# Mutations in a minibinder against SdhE

The target was the FAD assembly factor SdhE from Gammaproteobacteria.

Target sequence: MKDPANHDFFEHPEKLRWACRRGMLELDVLLGNFLSEAYPELAREDKKRFVALLNCSDPELFAWLMGSATPEDSDLARITEIIHSHALSRF

Starting binder sequence: QDLFEEYAKGLSDLAINIGTALQLYLNFNLGLDAKQFLKIFDHFLEIADNPSDDYDKDADKIIEKHKEEFKGKEKSVKKLRKFLKKRIVAMANQ

Predicted complex (target, then binder):
């Protein structure tokens, strides 16, 4: 459990907020709201999944979170479903 | 380029948050694309910038204008109307 990216985010929460800023408006709002409103209450394994998701490319994130694509990786699919459900629960 | 991002220049954080939630809802519950979203959102912003004395009528104006795009989805439209009314109120009070 010594992924440098994961360790860095747990030791430096400000880096997690910076990683959520993708420079695409919809992603920035969606990920920023999730980080503030849902992430603190996530189970540890789902927090790790979120950090792993943030290492993916912006086109992948946009397709998974704002479009109709689903990740093939089951851990990424789980966290993207959680993020999507959170976004729609605010409706 | 991202159509919503171009449109969002100069909007408040509240308006941008509303737009993002609206875009997800319209896409996933009503099957509307980005261009249909932007037309509805533009109309919402016009109404919210000059609301009437009756926020229910304001929300109804938006639903009525775009109703041909919503056919066959009455439950989803009812939720959309509630969302729009609440957000017109929120914009008026910001």
């Amino acid at each position: 459990m010594k992924d440098p990216a994961n360790h860095d985010f747990f030791e430096h929460p400000e880096k997690l907020r910076w990683a959520c800023r993708r420079g695409m408006l919809e992603l920035d709002v969606l990920l920023g709201n999730f980080l503030s409103e849902a992430y603190p209450e996530l189970a540890r394994e789902d927090k790790k999944r979120f950090v792993a998701l943030l290492n993916c490319s912006d086109p992948e994130l946009f397709a998974w979170l704002m479009g109709s694509a689903t990740p093939e990786d089951s851990d990424l699919a789980r966290i993207t479903e959680i993020i999507h459900s959170h976004a729609l629960s605010r409706f | 380029q991202d159509l919503f991002e171009e449109y969002a220049k100069g909007l408040s954080d509240l308006a941008i948050n509303i737009g993002t939630a609206l875009q997800l809802y319209l896409n996933f519950n009503l099957g509307l694309d980005a261009k249909q979203f932007l037309k509805i959102f533009d109309h919402f912003l016009e109404i919210a910038d000059n609301p009437s004395d009756d926020y229910d009528k304001d929300a109804d104006k938006i639903i009525e204008k775009h109703k041909e795009e919503f056919k066959g989805k009455e439950k989803s439209v009812k939720k959309l109307r509630k969302f729009l009314k609440k957000r017109i109120v929120a914009m008026a009070n910001q």

All structures were computed rather than measured, so every effect on binding is a prediction.

Round 1. D2P changed a loop residue near the binder's N-terminus, where the aspartate lay close to the like charge of target E26. The prediction was that it may leave the binder about as potent as the parent, here the starting design, which was retained. P2 made no steady target contact. Removing the charge apparently gained little, perhaps because repulsion at a chain end was mild.

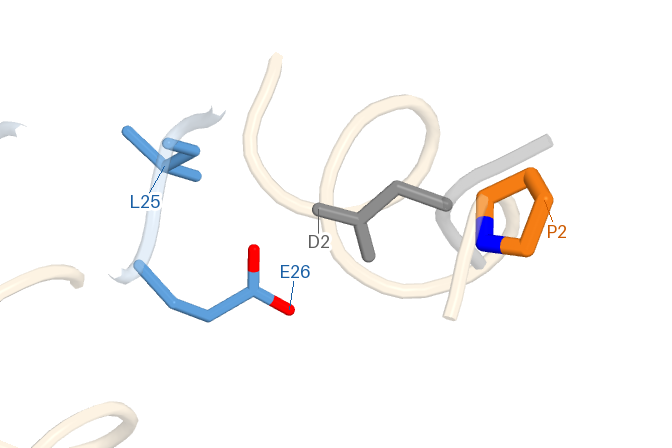
D2P is shown with the old side chain in gray, the new one in orange, and target L25 and E26 in blue. Dashes in these pictures mark polar contacts in a single prediction; some don't hold up in repeat predictions, and the text doesn't count them.

Round 2. F28N replaced a ring on binder helix 2 that rested against target H84. Per the model, it probably impaired recognition of the target, and it was dropped. The variant could not be placed reliably, so its contacts were unknown. A short, polar side chain may have been a poor substitute for the ring's packing.

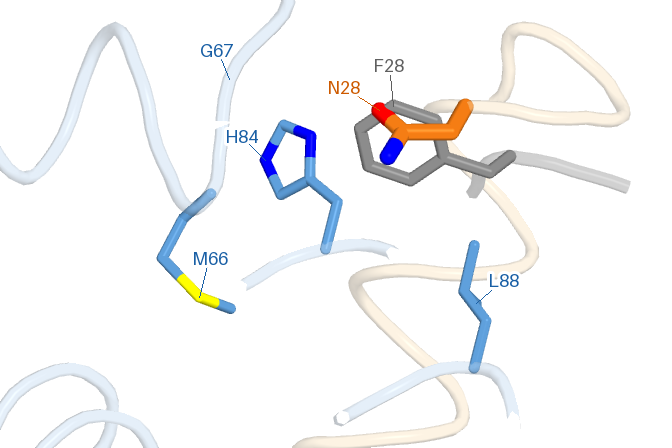
F28N is shown with target M66, G67, H84 and L88.

Round 3. L24N put a small amide in place of a helix 2 leucine that touched target M66. The variant was predicted to engage the target far less strongly than the parent did, and was set aside. No dependable binding pose emerged. Asparagine was plausibly too short to find a polar partner that would make up for the lost hydrophobic contact.

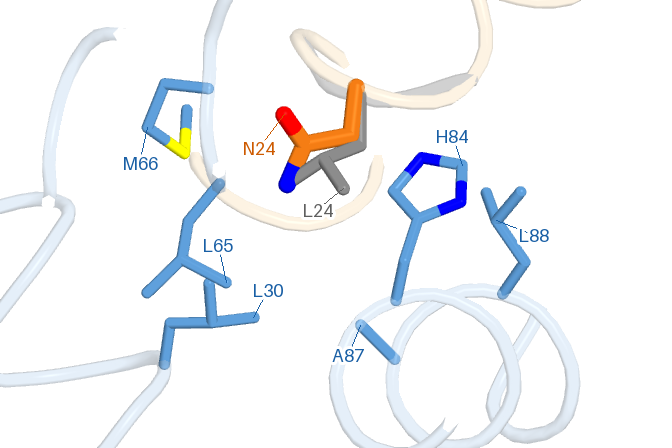
The L24N variant is laid onto the parent's pose, with target L30, L65, M66, H84, A87 and L88.

Round 4. F4W enlarged the aromatic residue on helix 1 that lay against target L25 and E26. Modelling suggested that it may render the binder less potent than the parent, so F4 stayed. W4 touched the same two residues, and the contacts therefore did not explain the loss. The larger ring may have fitted that surface less well.

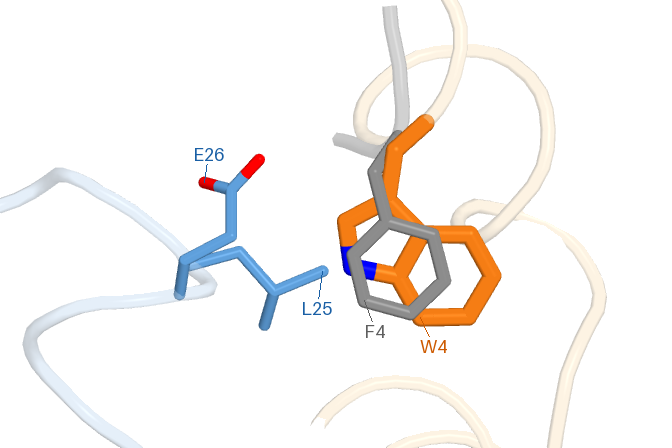
F4W is shown beside target L25 and E26.

Round 5. Y25F removed the hydroxyl from a helix 2 tyrosine that contacted target F91. According to the model, it probably enhanced recognition, and the variant became the parent. F25 kept target F91 and added target L88, while binder T20 gained target L30 and binder F28 gained target G67. A plain ring likely suited this hydrophobic patch, where a hydroxyl would be costly to strip of water.

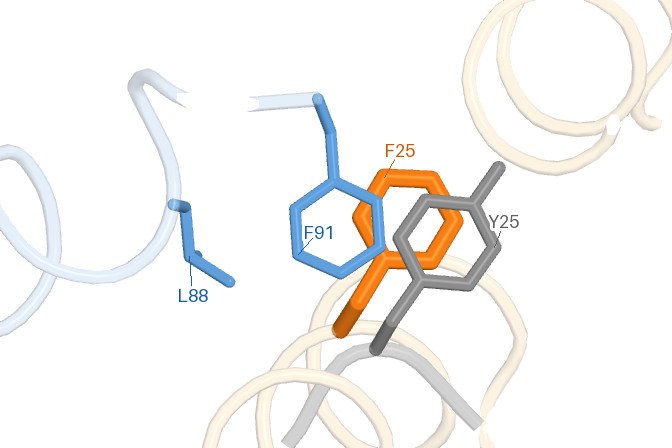
Y25F is shown with target L88 and F91.

Round 6. Q23S shortened a helix 2 glutamine that leaned on target M66. In the prediction, this variant engaged the target much less strongly than the parent did, and it was not kept. S23 only grazed target M66, and binder T20 lost its contact with target L30. Although glutamine is polar at its tip, its methylene groups probably supplied packing that serine could not.

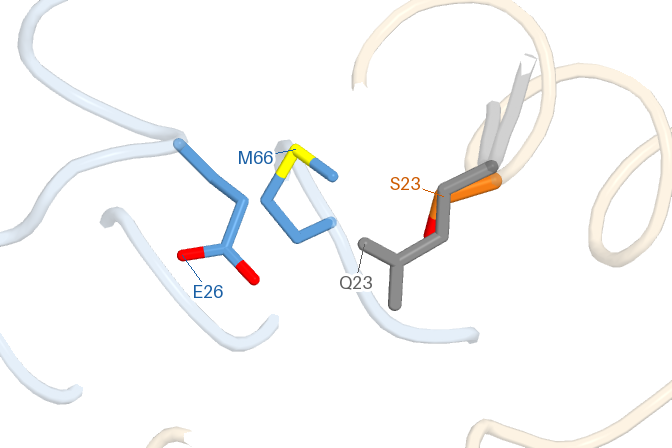
Q23S is shown with target E26 and M66.

Round 7. T20V exchanged a hydroxyl for a methyl group on helix 2, where threonine sat against target E26, V29 and L30. The model indicated that it may make the binder more potent than the parent, and it was carried forward. V20 contacted target E26, V29 and M66. Valine has nearly the shape of threonine, so the gain likely came from matching a largely nonpolar site without adding bulk.

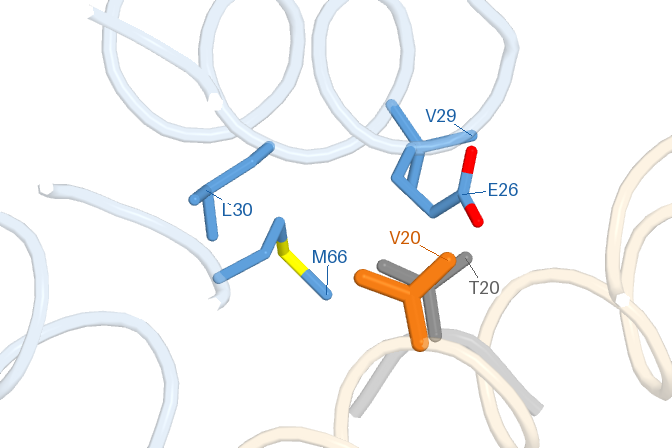
T20V is shown among target E26, V29, L30 and M66.

Round 8. F4K placed a positive charge on helix 1, where the ring covered target L25 and E26. Per the model, it probably impaired recognition severely, and the parent was retained. K4 held no steady contact, even with the acidic target E26. Binder E5 lost target L25, while binder L3 picked up that contact and a backbone hydrogen bond to target E26. These additions apparently could not replace the ring.

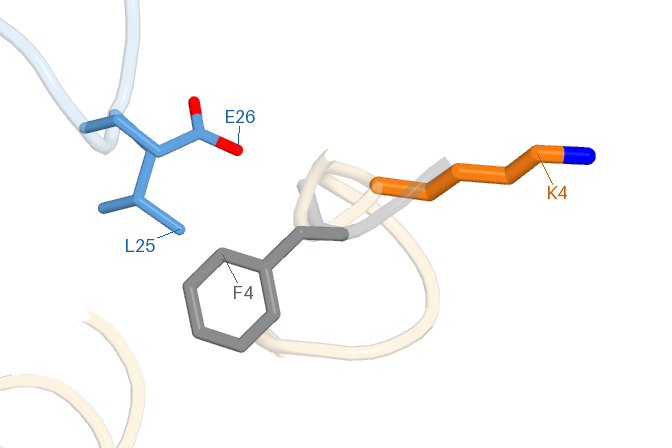
F4K is shown with target L25 and E26.

Round 9. F28P put proline into helix 2, at a residue that in this parent touched target M66, G67, S68 and H84. The variant was computed to engage the target far less strongly than the parent did, and was discarded. P28 had no lasting target contact, and the binder shifted its pose. Proline lacks a backbone amide hydrogen and may have distorted the helix, besides removing the ring's contacts.

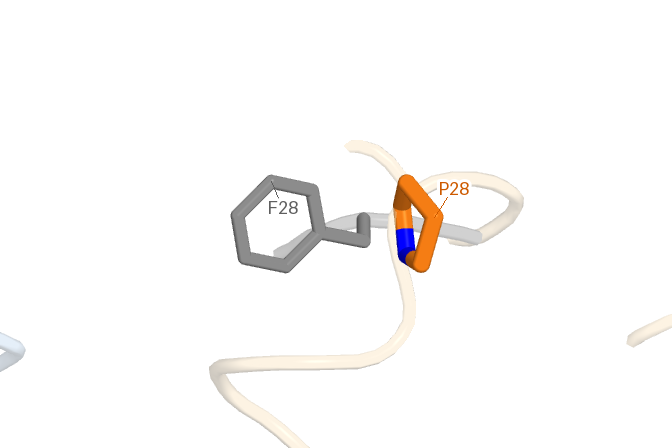
F28P is shown with the parent laid onto the variant's pose and no target residue drawn.

Round 10. R87L replaced a helix 5 arginine that only brushed target R90 and F91. By prediction, it may have rendered the binder more potent than the parent, and the variant took over that role. L87 settled against target F91, and binder F83 gained contact with target L88. Leucine probably suited the aromatic surface better, and removing a positive charge near target R90 may also have helped.

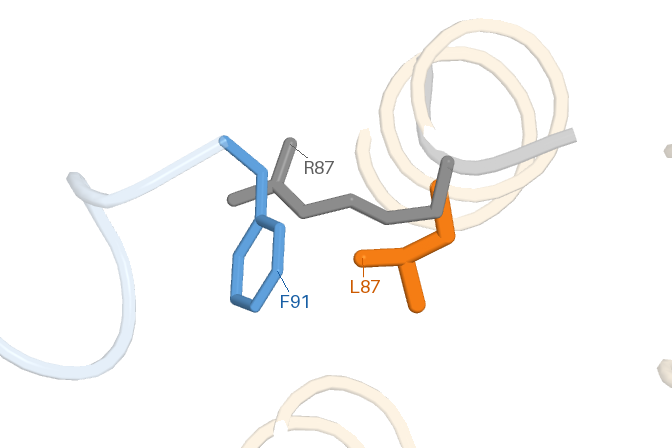
R87L is shown with target F91, the parent being laid onto the variant's pose.

Round 11. I18L moved the branch point of a helix 2 side chain that touched target F91. The model suggested that recognition was probably left intact, and the parent stayed as it was. L18 also touched target F91. Either of these equally sized hydrophobic residues seemed able to supply the contact.

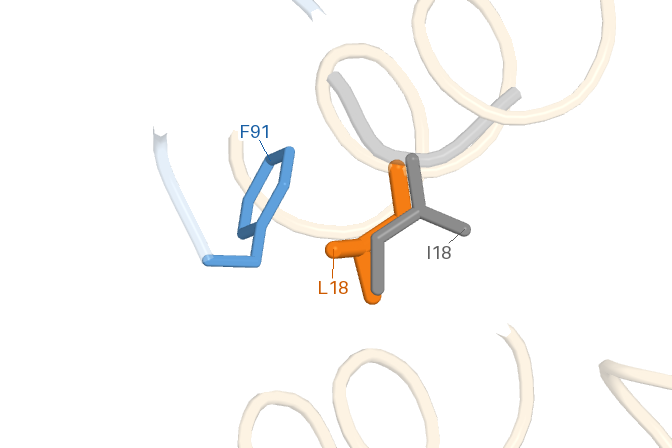
I18L is shown beside target F91.

Round 12. F83I substituted an aliphatic side chain for a helix 5 ring that rested on target L88. The variant was expected to engage the target about as strongly as the parent did, and was not adopted. I83 made no steady contact, and binder L24 also lost target L88. Binder N27 moved its hydrogen bond from the backbone of target S68 to that of M66. The ring's contact was probably dispensable.

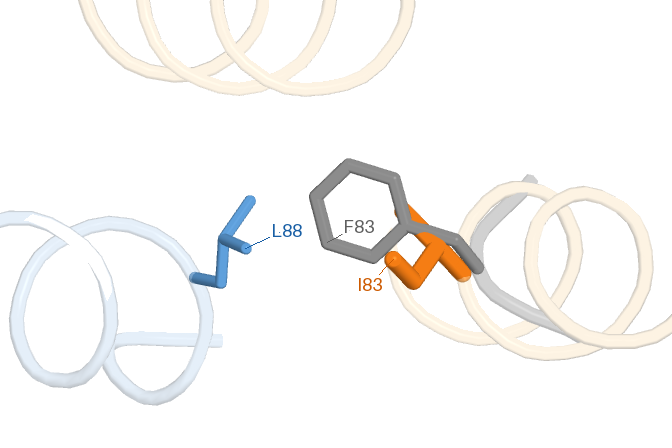
F83I is shown with target L88.

Round 13. N27L removed a helix 2 amide that hydrogen-bonded to the backbone of target S68. As modelled, it may have left the binder about as potent as the parent, so N27 remained. L27 lay against target G67, binder L24 traded target L88 for L30, and binder A90 reached target F91. The new packing may have roughly offset the lost hydrogen bond.

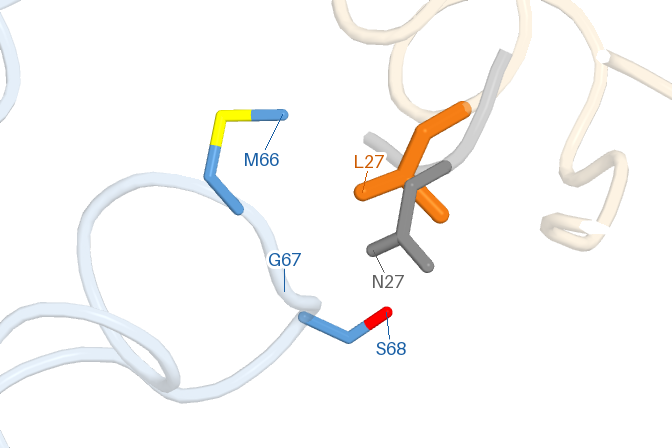
N27L is shown with target M66, G67 and S68.

Round 14. F28V reduced the helix 2 residue whose ring, in this parent, only skimmed target G67. Per the model, recognition probably stayed about the same, and the parent was unchanged. V28 made only marginal contact with target H84. The ring seemed to contribute little in this background, so a smaller nonpolar residue could stand in for it.

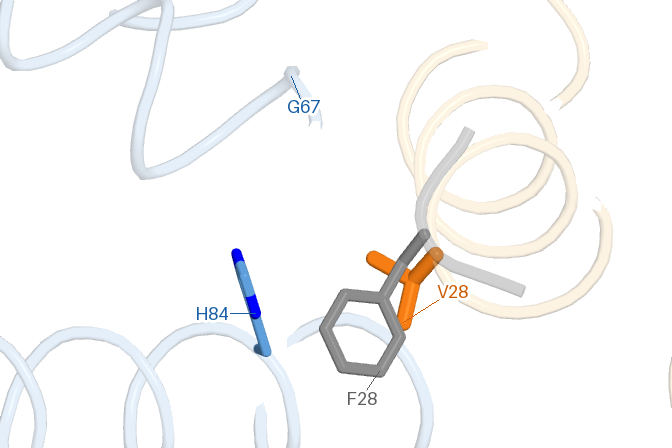
F28V is shown with target G67 and H84.

Round 15. D2K reversed the charge of the binder loop residue near target E26. The variant was predicted to engage the target about as strongly as the parent did, and was not carried forward. K2 found no steady partner, and binder V20 lost target L30. As with proline, the result suggested that this position was too loosely involved for its charge to matter.

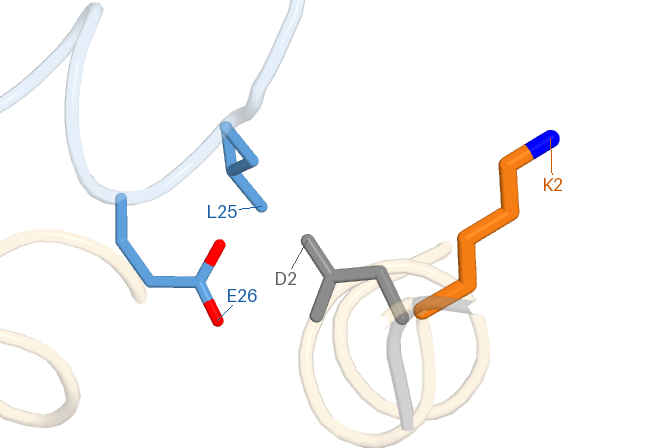
D2K is shown with target L25 and E26.

Round 16. F4V put a small branched residue in place of the helix 1 ring on target L25 and E26. The computed result was that it may make the binder far less potent than the parent, and F4 was kept. V4 scarcely reached either residue. Binder Q1 gained contacts with target M24 and F62, and binder D2 no longer lay near target E26, but these changes did not compensate. Together with tryptophan and lysine, valine suggested that this site depended on phenylalanine's size and shape as well as its hydrophobicity.

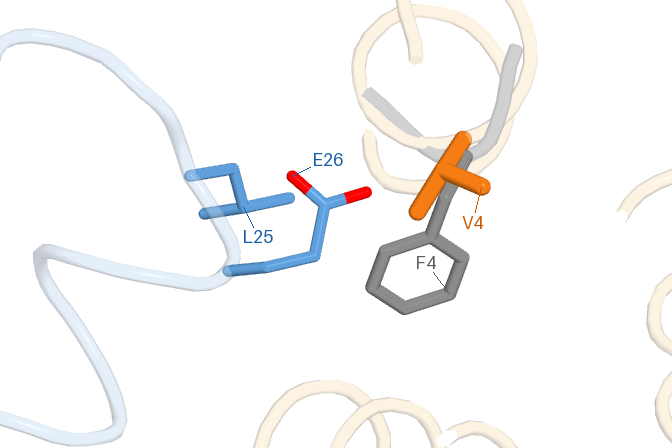
F4V is shown beside target L25 and E26.

Round 17. V20F introduced a ring on helix 2, where valine nestled against target E26, V29 and L30. According to the model, it probably impaired recognition greatly, and it was rejected. F20 contacted target L25, E26 and V29, but binder F4 lost target L25 and E26, and binder I16 lost target L25. The bulky ring likely crowded its neighbors off their part of the target.

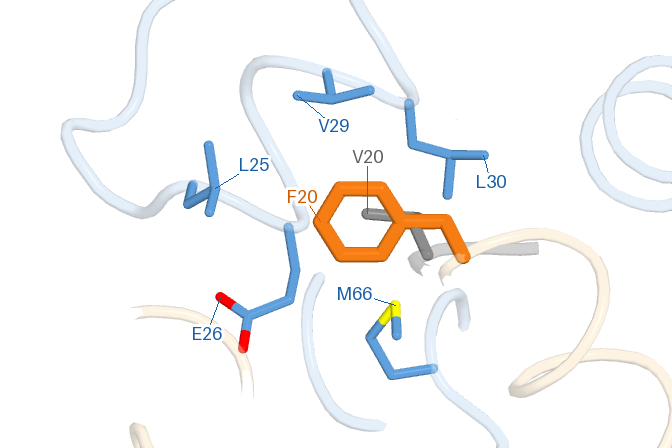
V20F is shown among target L25, E26, V29, L30 and M66.

Round 18. L24Q placed an amide on helix 2, where leucine touched target M66, H84 and L88. In the model, the variant engaged the target about as strongly as the parent did, and L24 stayed. Q24 contacted target L30, M66 and H84 and hydrogen-bonded to the backbone of target L65. Binder F28 gained target M66, binder F25 lost target L88, and binder N27 switched its hydrogen bond from the backbone of target S68 to that of M66. Unlike asparagine, glutamine was probably long enough both to pack and to satisfy its polar tip.

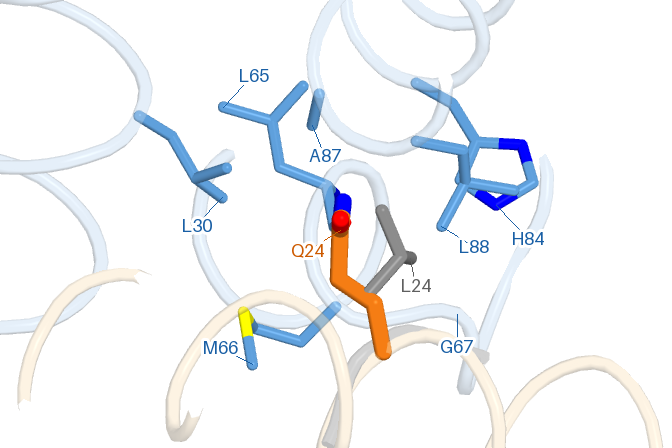
L24Q is shown with target L30, L65, M66, G67, H84, A87 and L88.

Round 19. F28K put a long, positively charged side chain on helix 2, where the ring made only glancing contact with target G67. The prediction was that it may render the binder more potent than the parent, and it was kept. K28 formed a salt bridge with target E81, and both lay against and hydrogen-bonded to target H84. The hydrogen bond from binder N27 moved from the backbone of target S68 to that of M66. Lysine likely offered a combination of reach and charge that phenylalanine, asparagine, proline and valine lacked.

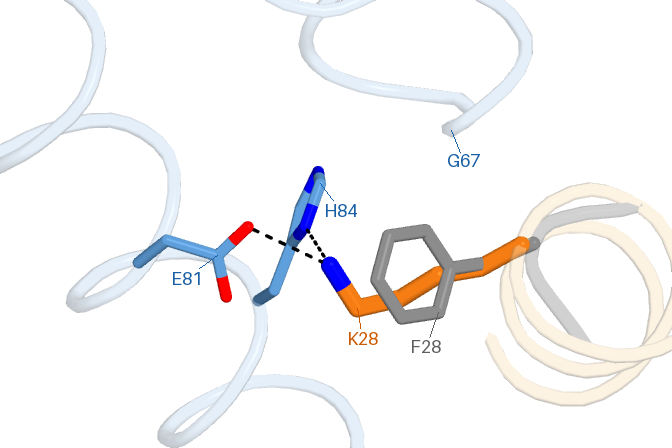
F28K is shown with target G67, E81 and H84.

The best design overall carried Y25F, T20V, R87L and F28K. It ranked far above the starting design in predicted binding, and its interface was modelled with confidence.

Final binder sequence: QDLFEEYAKGLSDLAINIGVALQLFLNKNLGLDAKQFLKIFDHFLEIADNPSDDYDKDADKIIEKHKEEFKGKEKSVKKLRKFLKKLIVAMANQ

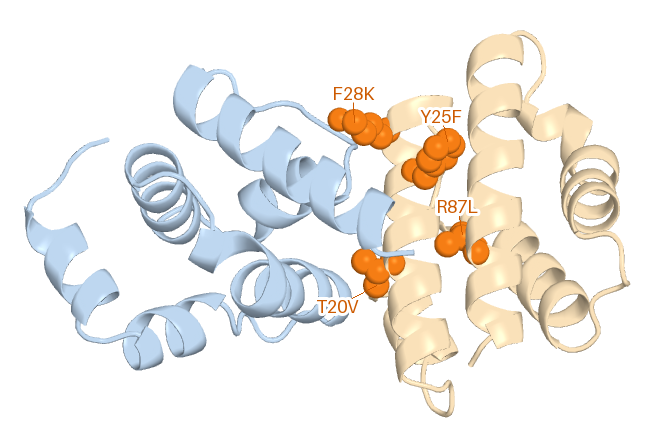
The whole final complex is shown with the target in pale blue, the binder in pale orange, and the side chains that differ from the start as orange spheres.

The predictions favored an interface carried by binder helix 2, with support from helices 1 and 5. At its center, position 20 called for a compact nonpolar residue such as valine against target V29, L30 and M66. Positions 23 and 24 needed enough length to pack against target M66, which glutamine provided at 23, and leucine or glutamine at 24. On helix 1, phenylalanine at position 4 was the best tested match for target L25 and E26. The hydrophobic patch at target L88 and F91 favored phenylalanine at binder position 25 and leucine at 87, while target E81 and H84 favored lysine at binder position 28. Binder positions 2, 18, 27 and 83 tolerated the mutations tried, without a predicted gain.

The predictions argued against a larger, smaller or charged residue at binder position 4, a bulky ring at 20, short polar side chains at 23, 24 or 28, and proline at 28.